# Designing a minibinder for a HypC-family chaperone

The target is a bacterial hydrogenase formation chaperone of the HypC/HybG/HupF family.

Target sequence: MCLAIPGKIIETFDENGLKMGKIDYSGSVSKACLAYVPEADVGQYVIVHAGFAISVLDEEEAQKSLEAWDEITDKLREEGYEVENEPLSDKKKREQDQK

Starting binder: SLYEQIIIEIIIESLLILVKRIKPPKKDERPLRRLKRRMEKILKSGNASIRDLKRIARFMRKQDSPLFRILGEAFIRMIKNA

Backbone model:
């Protein structure tokens, strides 16, 4: 299974008879067609390709992928690079919310 | 195959998402811009292949920069998990 960055559905809506979603990549939002995953709903994670959601990830798969991405961005910050600071995984978000 | 092409494009799209979140230091601005443009061109072509993955990896390896070393390691990890 390839390590793709999952996006979280934060809104669904109809556009010209097609189910659409707003997909959140930790502050970067884009639109995708959900016609191929009609069961997908707000709060779930999807893999998007060419403007279409092609699969729905379960929560455990999504969080593992996001944690791997957080590790990459953490390495970049350790080297002094400026990276968009919003964490991707729920584990990382909880760590930031604690004092 | 079309399946392979889709997987290759997803890998490149994922790296592009990561790269767009980085504000590079001045020395890395031009090579990072070139990397973004190359990836975008491959995706627009609709003709992505394993050769394109190798070219992207090689481009990053040639840069003498911790930024590209980290990106290159992440990219290889994405490929191996595909």
């Amino acid at each position: 299974m390839c390590l793709a960055i999952p996006g979280k559905i934060i809104e669904t809506f109809d556009e010209n008879g097609l189910k659409m979603g707003k997909i959140d990549y930790s502050g970067s939002v884009s639109k995708a067609c959900l016609a191929y995953v009609p069961e997908a709903d707000v709060g779930q994670y999807v893999i998007v390709h060419a403007g279409f959601a092609i699969s729905v990830l379960d929560e455990e798969e999504a969080q593992k992928s996001l944690e791997a991405w957080d590790e990459i961005t953490d390495k970049l910050r350790e080297e002094g690079y400026e990276v968009e600071n919003e964490p991707l995984s729920d584990k990382k978000k909880r760590e930031q919310d604690q004092k | 195959s079309l399946y392979e092409q889709i997987i290759i494009e997803i890998i490149i799209e994922s790296l592009l998402i990561l790269v767009k979140r980085i504000k590079p230091p001045k020395k890395d601005e031009r090579p990072l811009r070139r990397l973004k443009r190359r990836m975008e061109k491959i995706l627009k072509s609709g003709n992505a292949s394993i050769r394109d993955l190798k070219r992207i990896a090689r481009f990053m390896r040639k840069q003498d920069s911790p930024l590209f070393r980290i990106l290159g390691e992440a990219f290889i990890r994405m490929i191996k998990n595909a």

All the structures and effects we discuss are computed, not measured in experiments.

## The binder's helices and the target's Trp69 helix

We begin by changing binder Met60 to Leu, and predicted binding is unchanged. Neither side chain, in the binder's third helix, keeps contact with the target. The starting sequence remains the current lead.

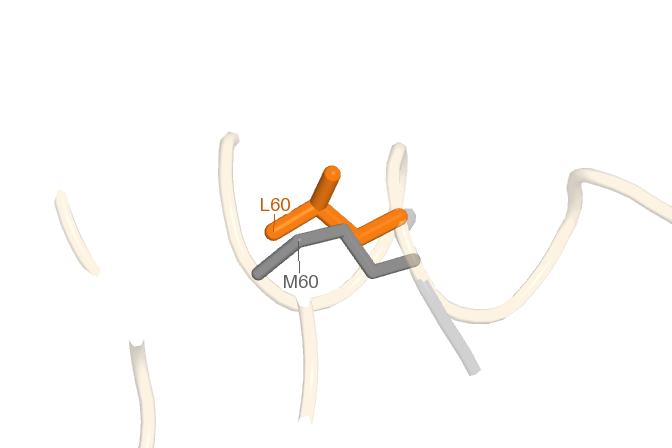
Met60 to Leu, with the old side chain gray and the new one orange; target residues, blue in close-ups, are too distant to appear here. Each close-up shows one of several predicted models, with close polar atoms joined by dashes; a bond that most other predictions lack is treated as absent in the text.

Now take Ile11 to Val with Leu67 to Tyr: predicted affinity falls. Val11 gains contact with target Leu3, and Tyr67 holds target Tyr81 much as leucine does, but neighboring binder Pro66 loses that ring. The larger side chain may disturb this corner, though we cannot separate the replacements.

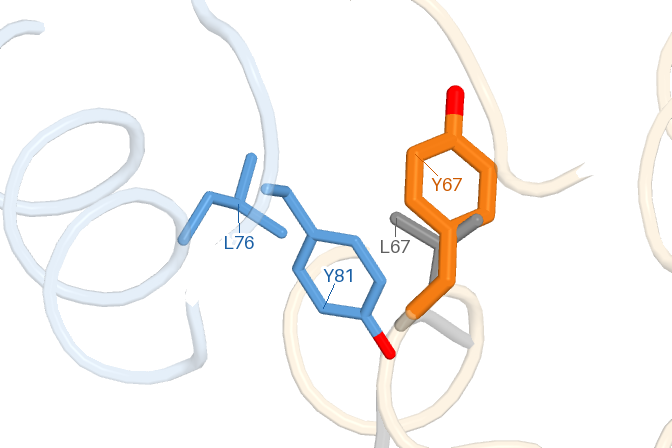
Leu67 to Tyr, beside target Leu76 and Tyr81.

Leu18 to Phe with Lys80 to Arg is predicted to bind more tightly. In the first helix, Leu18 rests against target Trp69 alone, whereas the phenyl ring also reaches Ile72 and Leu76. Position 80 stays off the target, so better filling of this hydrophobic patch is the likely explanation. Both replacements go into the current lead.

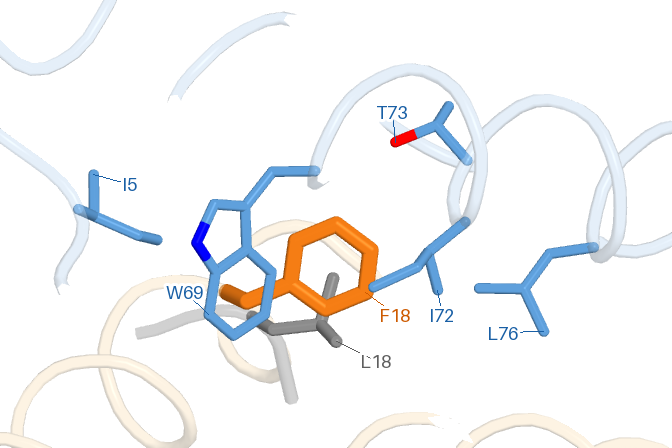
Leu18 to Phe, among target Ile5, Trp69, Ile72, Thr73 and Leu76.

In the fourth helix we change Ile70 to Trp, and predicted affinity falls sharply. Tryptophan keeps the contacts with target Lys75, Leu76 and Glu79 and even hydrogen-bonds to Glu79, while binder Arg21 stops packing against target Glu84. Perhaps the bulky ring shifts the partners, but the contacts hardly explain so large a loss.

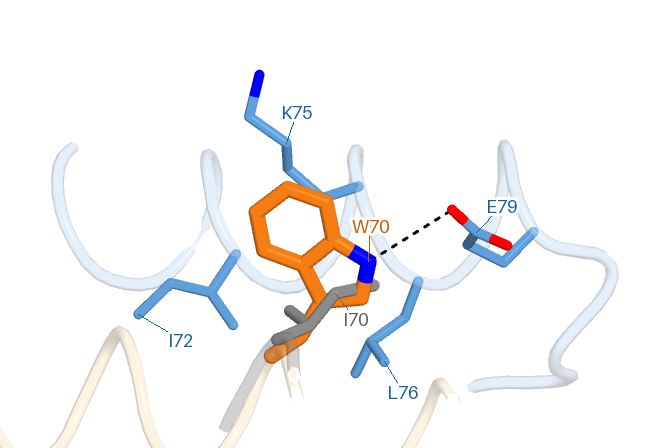
Ile70 to Trp, facing target Ile72, Lys75, Leu76 and Glu79.

With Glu13 to Thr and Phe18 to Ile, predicted binding is greatly reduced. The short threonine loses glutamate's hydrogen bonds to target His49 and the Ala50 backbone. Isoleucine keeps target Trp69 but trades Ile72 and Leu76 for Ile5 and Thr73. Either replacement could be responsible.

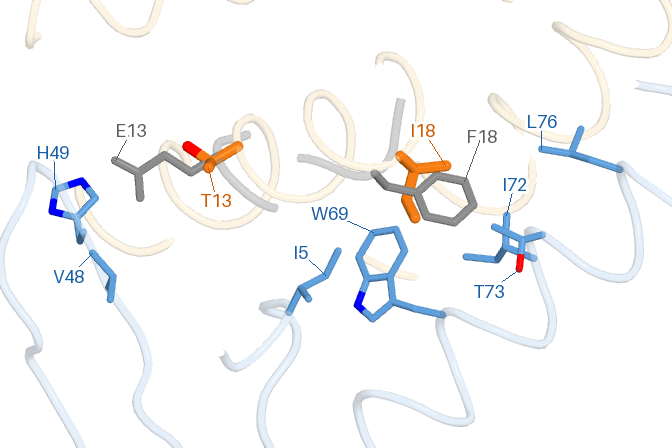
Glu13 to Thr and Phe18 to Ile, with target residues including His49, Trp69, Ile72 and Leu76.

## Target Tyr81 and the middle of the binder's first helix

Asp28 to Glu, in the second helix, is predicted to boost binding. Aspartate only grazes target Tyr81; glutamate lies against it and forms a hydrogen bond. The charge is the same, so the extra methylene probably supplies the needed reach. Elsewhere, binder Ile10 gains target Met1, and binder Ile70 lets go of target Glu79. This design becomes the current lead.

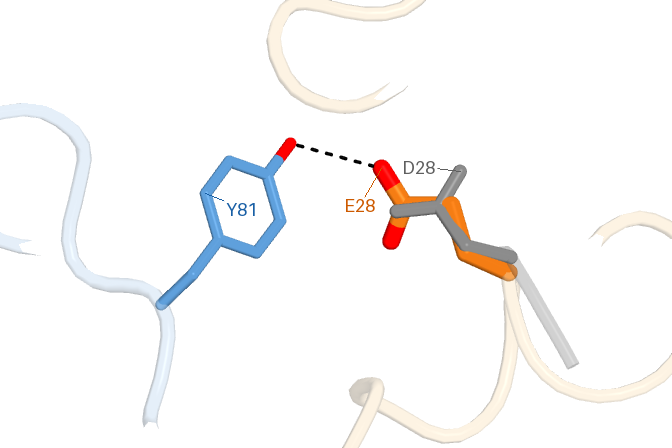
Asp28 to Glu, next to target Tyr81.

Lys20 to Arg leaves predicted affinity about where it is. The positive charge is conserved and neither residue engages the target, so we keep lysine.

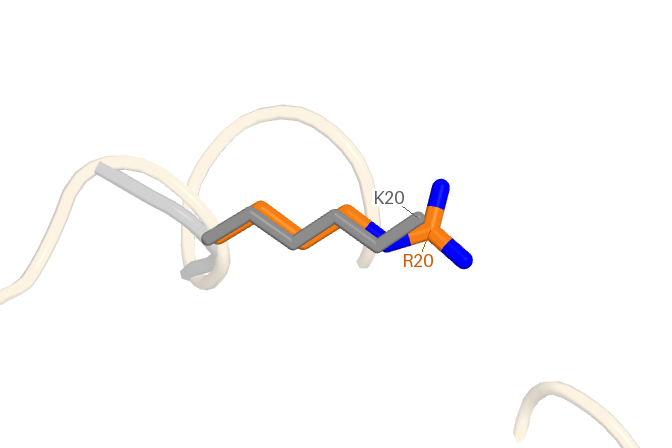
Lys20 to Arg, with no target residue near enough to draw.

What about Phe18 to Leu on its own? This design is predicted to bind far more weakly. In the current lead the ring spans target Trp69, Ile72, Thr73 and Leu76, and leucine retains only Trp69 and Ile72. Because binder Arg80 is still present, this isolates the value of phenylalanine, apparently a matter of its broad hydrophobic surface.

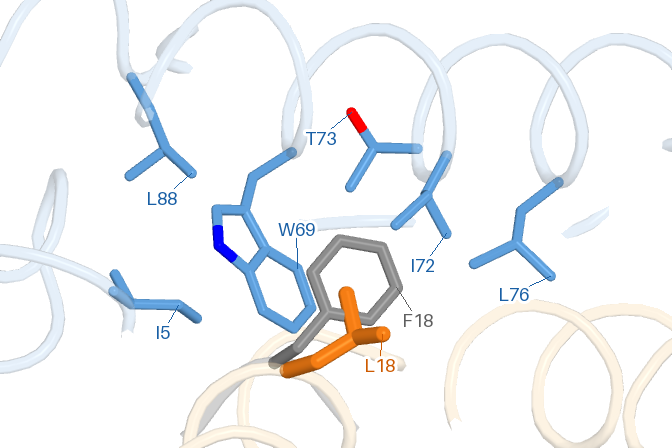
Phe18 to Leu, with target residues including Trp69, Ile72, Thr73 and Leu76.

Next door, Ile17 to Met makes no real difference to predicted binding. Both hydrophobic side chains sit against target Ile5 and Tyr25, suggesting some tolerance of shape. Binder Glu13 loses its bond to target Ala50 and binder Arg21 gains a salt bridge to target Glu84, with no net effect. Isoleucine stays.

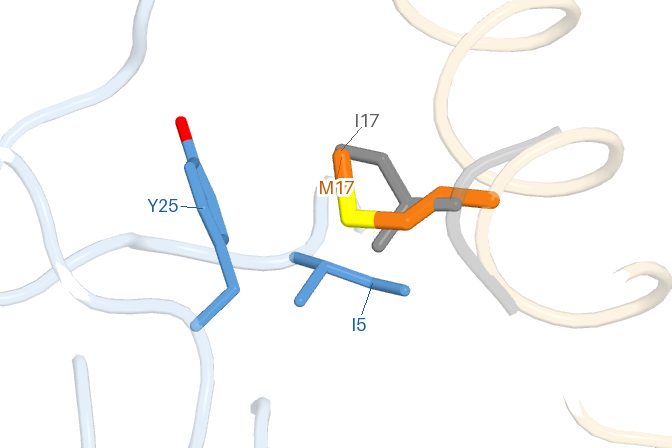
Ile17 to Met, against target Ile5 and Tyr25.

After Glu29 to Gln, predicted binding is unchanged. This removes a charge beside binder Glu28, but neither residue at position 29 has a lasting target contact. The current lead stands.

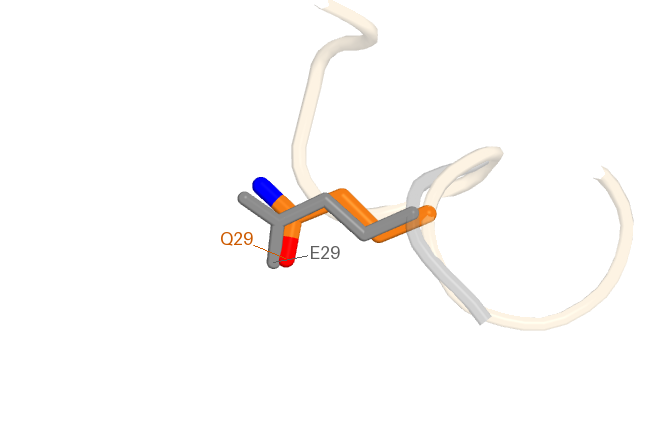
Glu29 to Gln, with no target residue in drawing range.

## The target's strands and terminal loops

When we change Ile10 to Gln, predicted affinity falls. Isoleucine nestles against target Met1, Ile47 and His49, while glutamine merely brushes Ile47, His49 and Ile54. A polar amide seems a poor match for this largely hydrophobic surface, where it would have to shed water for little return.

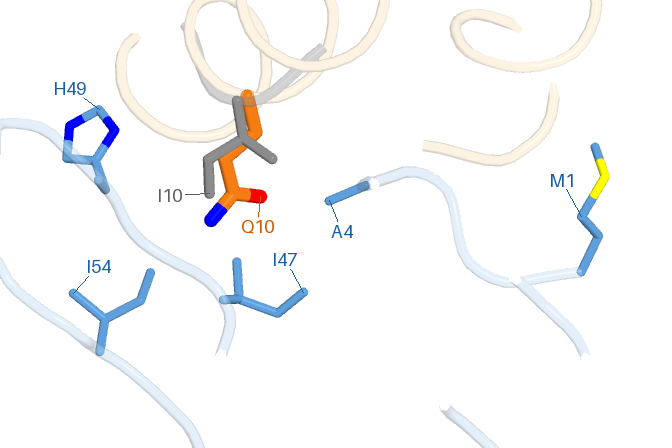
Ile10 to Gln, among target Met1, Ala4, Ile47, His49 and Ile54.

Arg21 to Asn together with Ile70 to Thr is predicted to diminish binding. Asparagine preserves the backbone-to-backbone hydrogen bond with target Glu84, but engages Asn85 in place of arginine's partners Glu86 and Leu88. Thr70 still meets target Lys75 and Leu76, now with a more polar side chain. Shorter reach, lost hydrophobicity or both could account for the result.

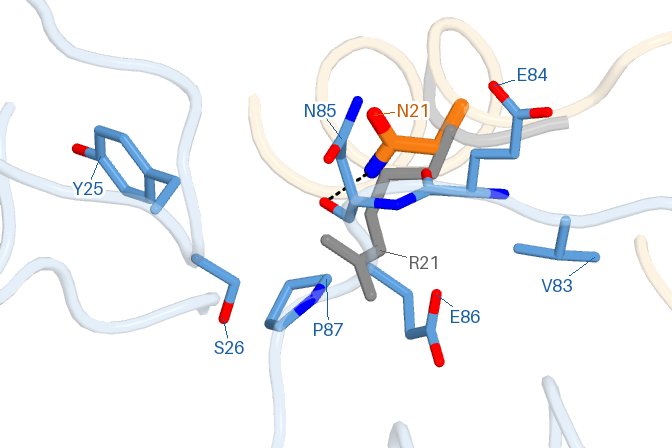
Arg21 to Asn, near target Tyr25, Ser26 and the loop from Val83 to Pro87.

For Leu2 to Arg with Val19 to Ser, predicted affinity holds steady. These are substantial chemical changes, but both first-helix positions lack a stable target contact before and after. Neither is carried forward.

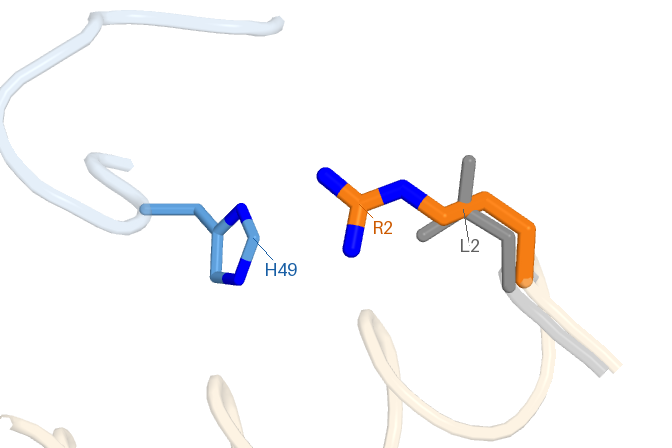
Leu2 to Arg, with target His49.

Pair Ile17 to Met with Arg38 to Met, and predicted binding is again unchanged. Met17 covers target Ile5 and Tyr25 as isoleucine does, and binder position 38 lies outside the interface. We keep the current lead.

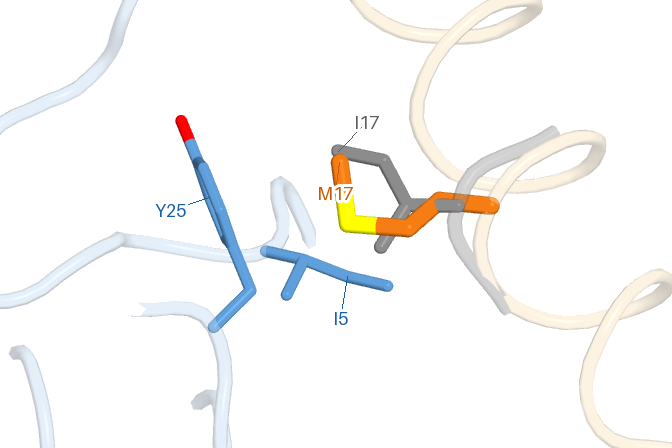
Ile17 to Met, alongside target Ile5 and Tyr25.

Now Ile17 to Glu with Ser65 to Val: predicted affinity falls steeply. Glutamate gives up the packing against target Ile5 and Tyr25, while binder loop position 65 only skims target Tyr81 either way. Since methionine is tolerated at 17, a charge facing this nonpolar patch is the likeliest cause, although the pair does not prove it.

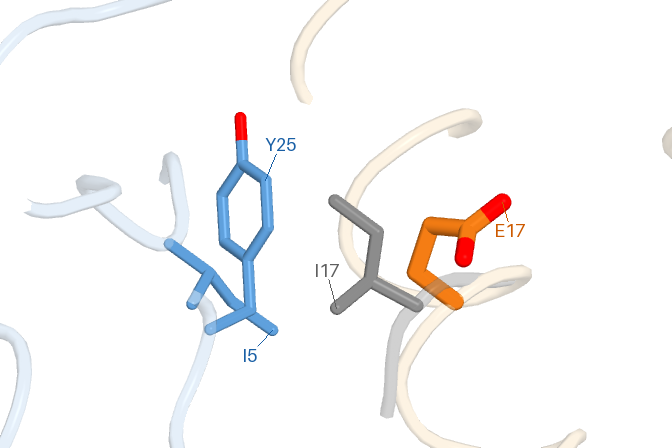
Ile17 to Glu, with target Ile5 and Tyr25.

The design combining Glu9 to Asp and Asn81 to Glu is predicted to bind more weakly. Aspartate still touches target His49 but loses the hydrogen bond, presumably because it is shorter. Near the binder's end, Glu81 makes only glancing contact with target Cys2 and Leu3, where asparagine packs against Leu3. Both losses may contribute.

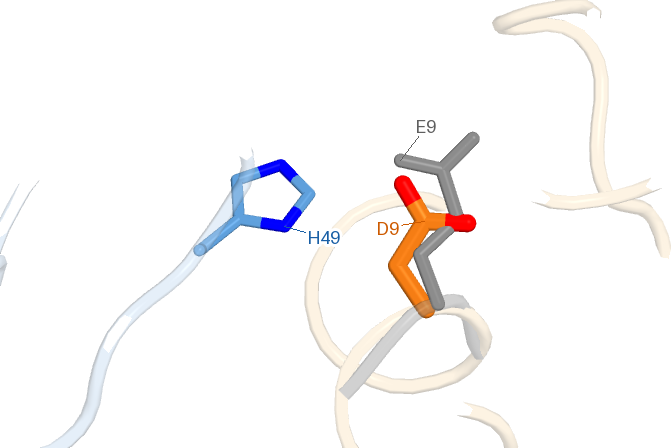
Glu9 to Asp, beside target His49.

Ile7 to Lys has no appreciable effect on predicted binding. Lysine leans on target Met1, which isoleucine scarcely reaches, yet the added contact brings no evident benefit. We retain isoleucine.

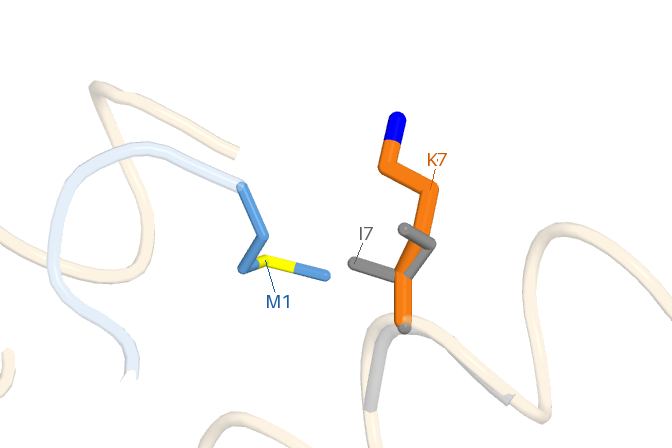
Ile7 to Lys, near target Met1.

## Around target Leu76

With Ile70 to Val, predicted affinity stays level, and the current lead is kept. Valine releases target Lys75 but holds Leu76. Set beside the tryptophan design, this suggests that the position accepts a slightly smaller hydrophobic residue more readily than a much larger one.

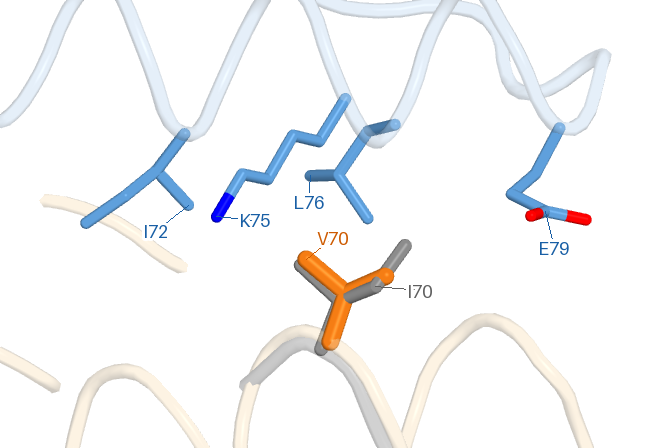
Ile70 to Val, facing target Ile72, Lys75, Leu76 and Glu79.

In the loop after the first helix, we change Ile22 to Met, and predicted binding is reduced. Methionine keeps target Leu76 and adds Val83, so the contacts do not explain the loss. Possibly the stiffer, branched isoleucine supports the loop better.

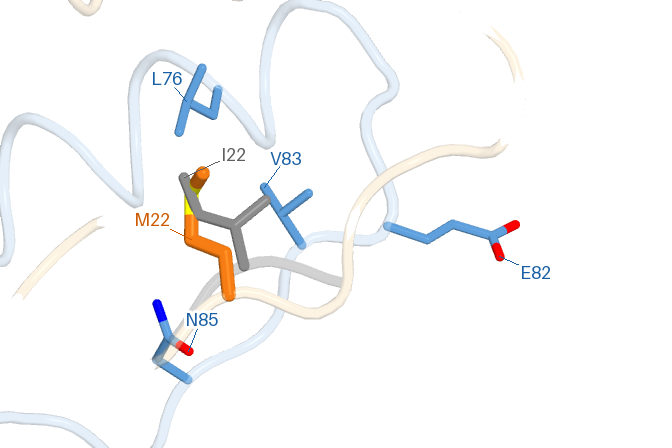
Ile22 to Met, among target Leu76, Glu82, Val83 and Asn85.

## The interface as a whole

The best design overall carries Leu18 to Phe, Asp28 to Glu and Lys80 to Arg. It is predicted to bind far more tightly than the start, with a confidently modelled interface.

Final binder: SLYEQIIIEIIIESLLIFVKRIKPPKKEERPLRRLKRRMEKILKSGNASIRDLKRIARFMRKQDSPLFRILGEAFIRMIRNA

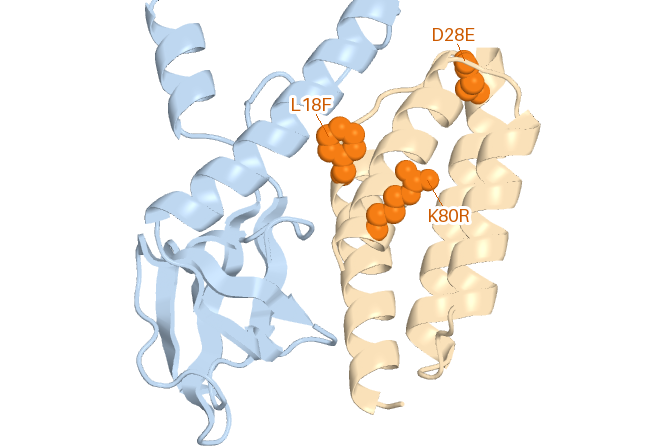
The final complex, with the target pale blue, the binder pale orange and the side chains that differ from the start as orange spheres.

So what does this target want? The predictions favor a hydrophobic face on the binder's first helix: phenylalanine at 18 for the target's Trp69 to Leu76 patch, isoleucine at 10 for target Met1, Ile47 and His49, and isoleucine or methionine at 17 for target Ile5 and Tyr25. Against target Leu76, they favor isoleucine at 22 and a compact isoleucine or valine at 70.

Around that core, they favor polar side chains with reach. The clearest case is glutamate at 28 for target Tyr81. Glutamates at 9 and 13 near target His49 and Ala50, and arginine at 21 along the target's Glu84 loop, also look useful, though that evidence comes from paired replacements.

The predictions argue against polar or charged residues at 10 and 17, smaller aliphatic residues at 18, methionine at 22 and tryptophan at 70. Replacements away from the interface do little on their own, and an added contact is no guarantee of higher predicted affinity.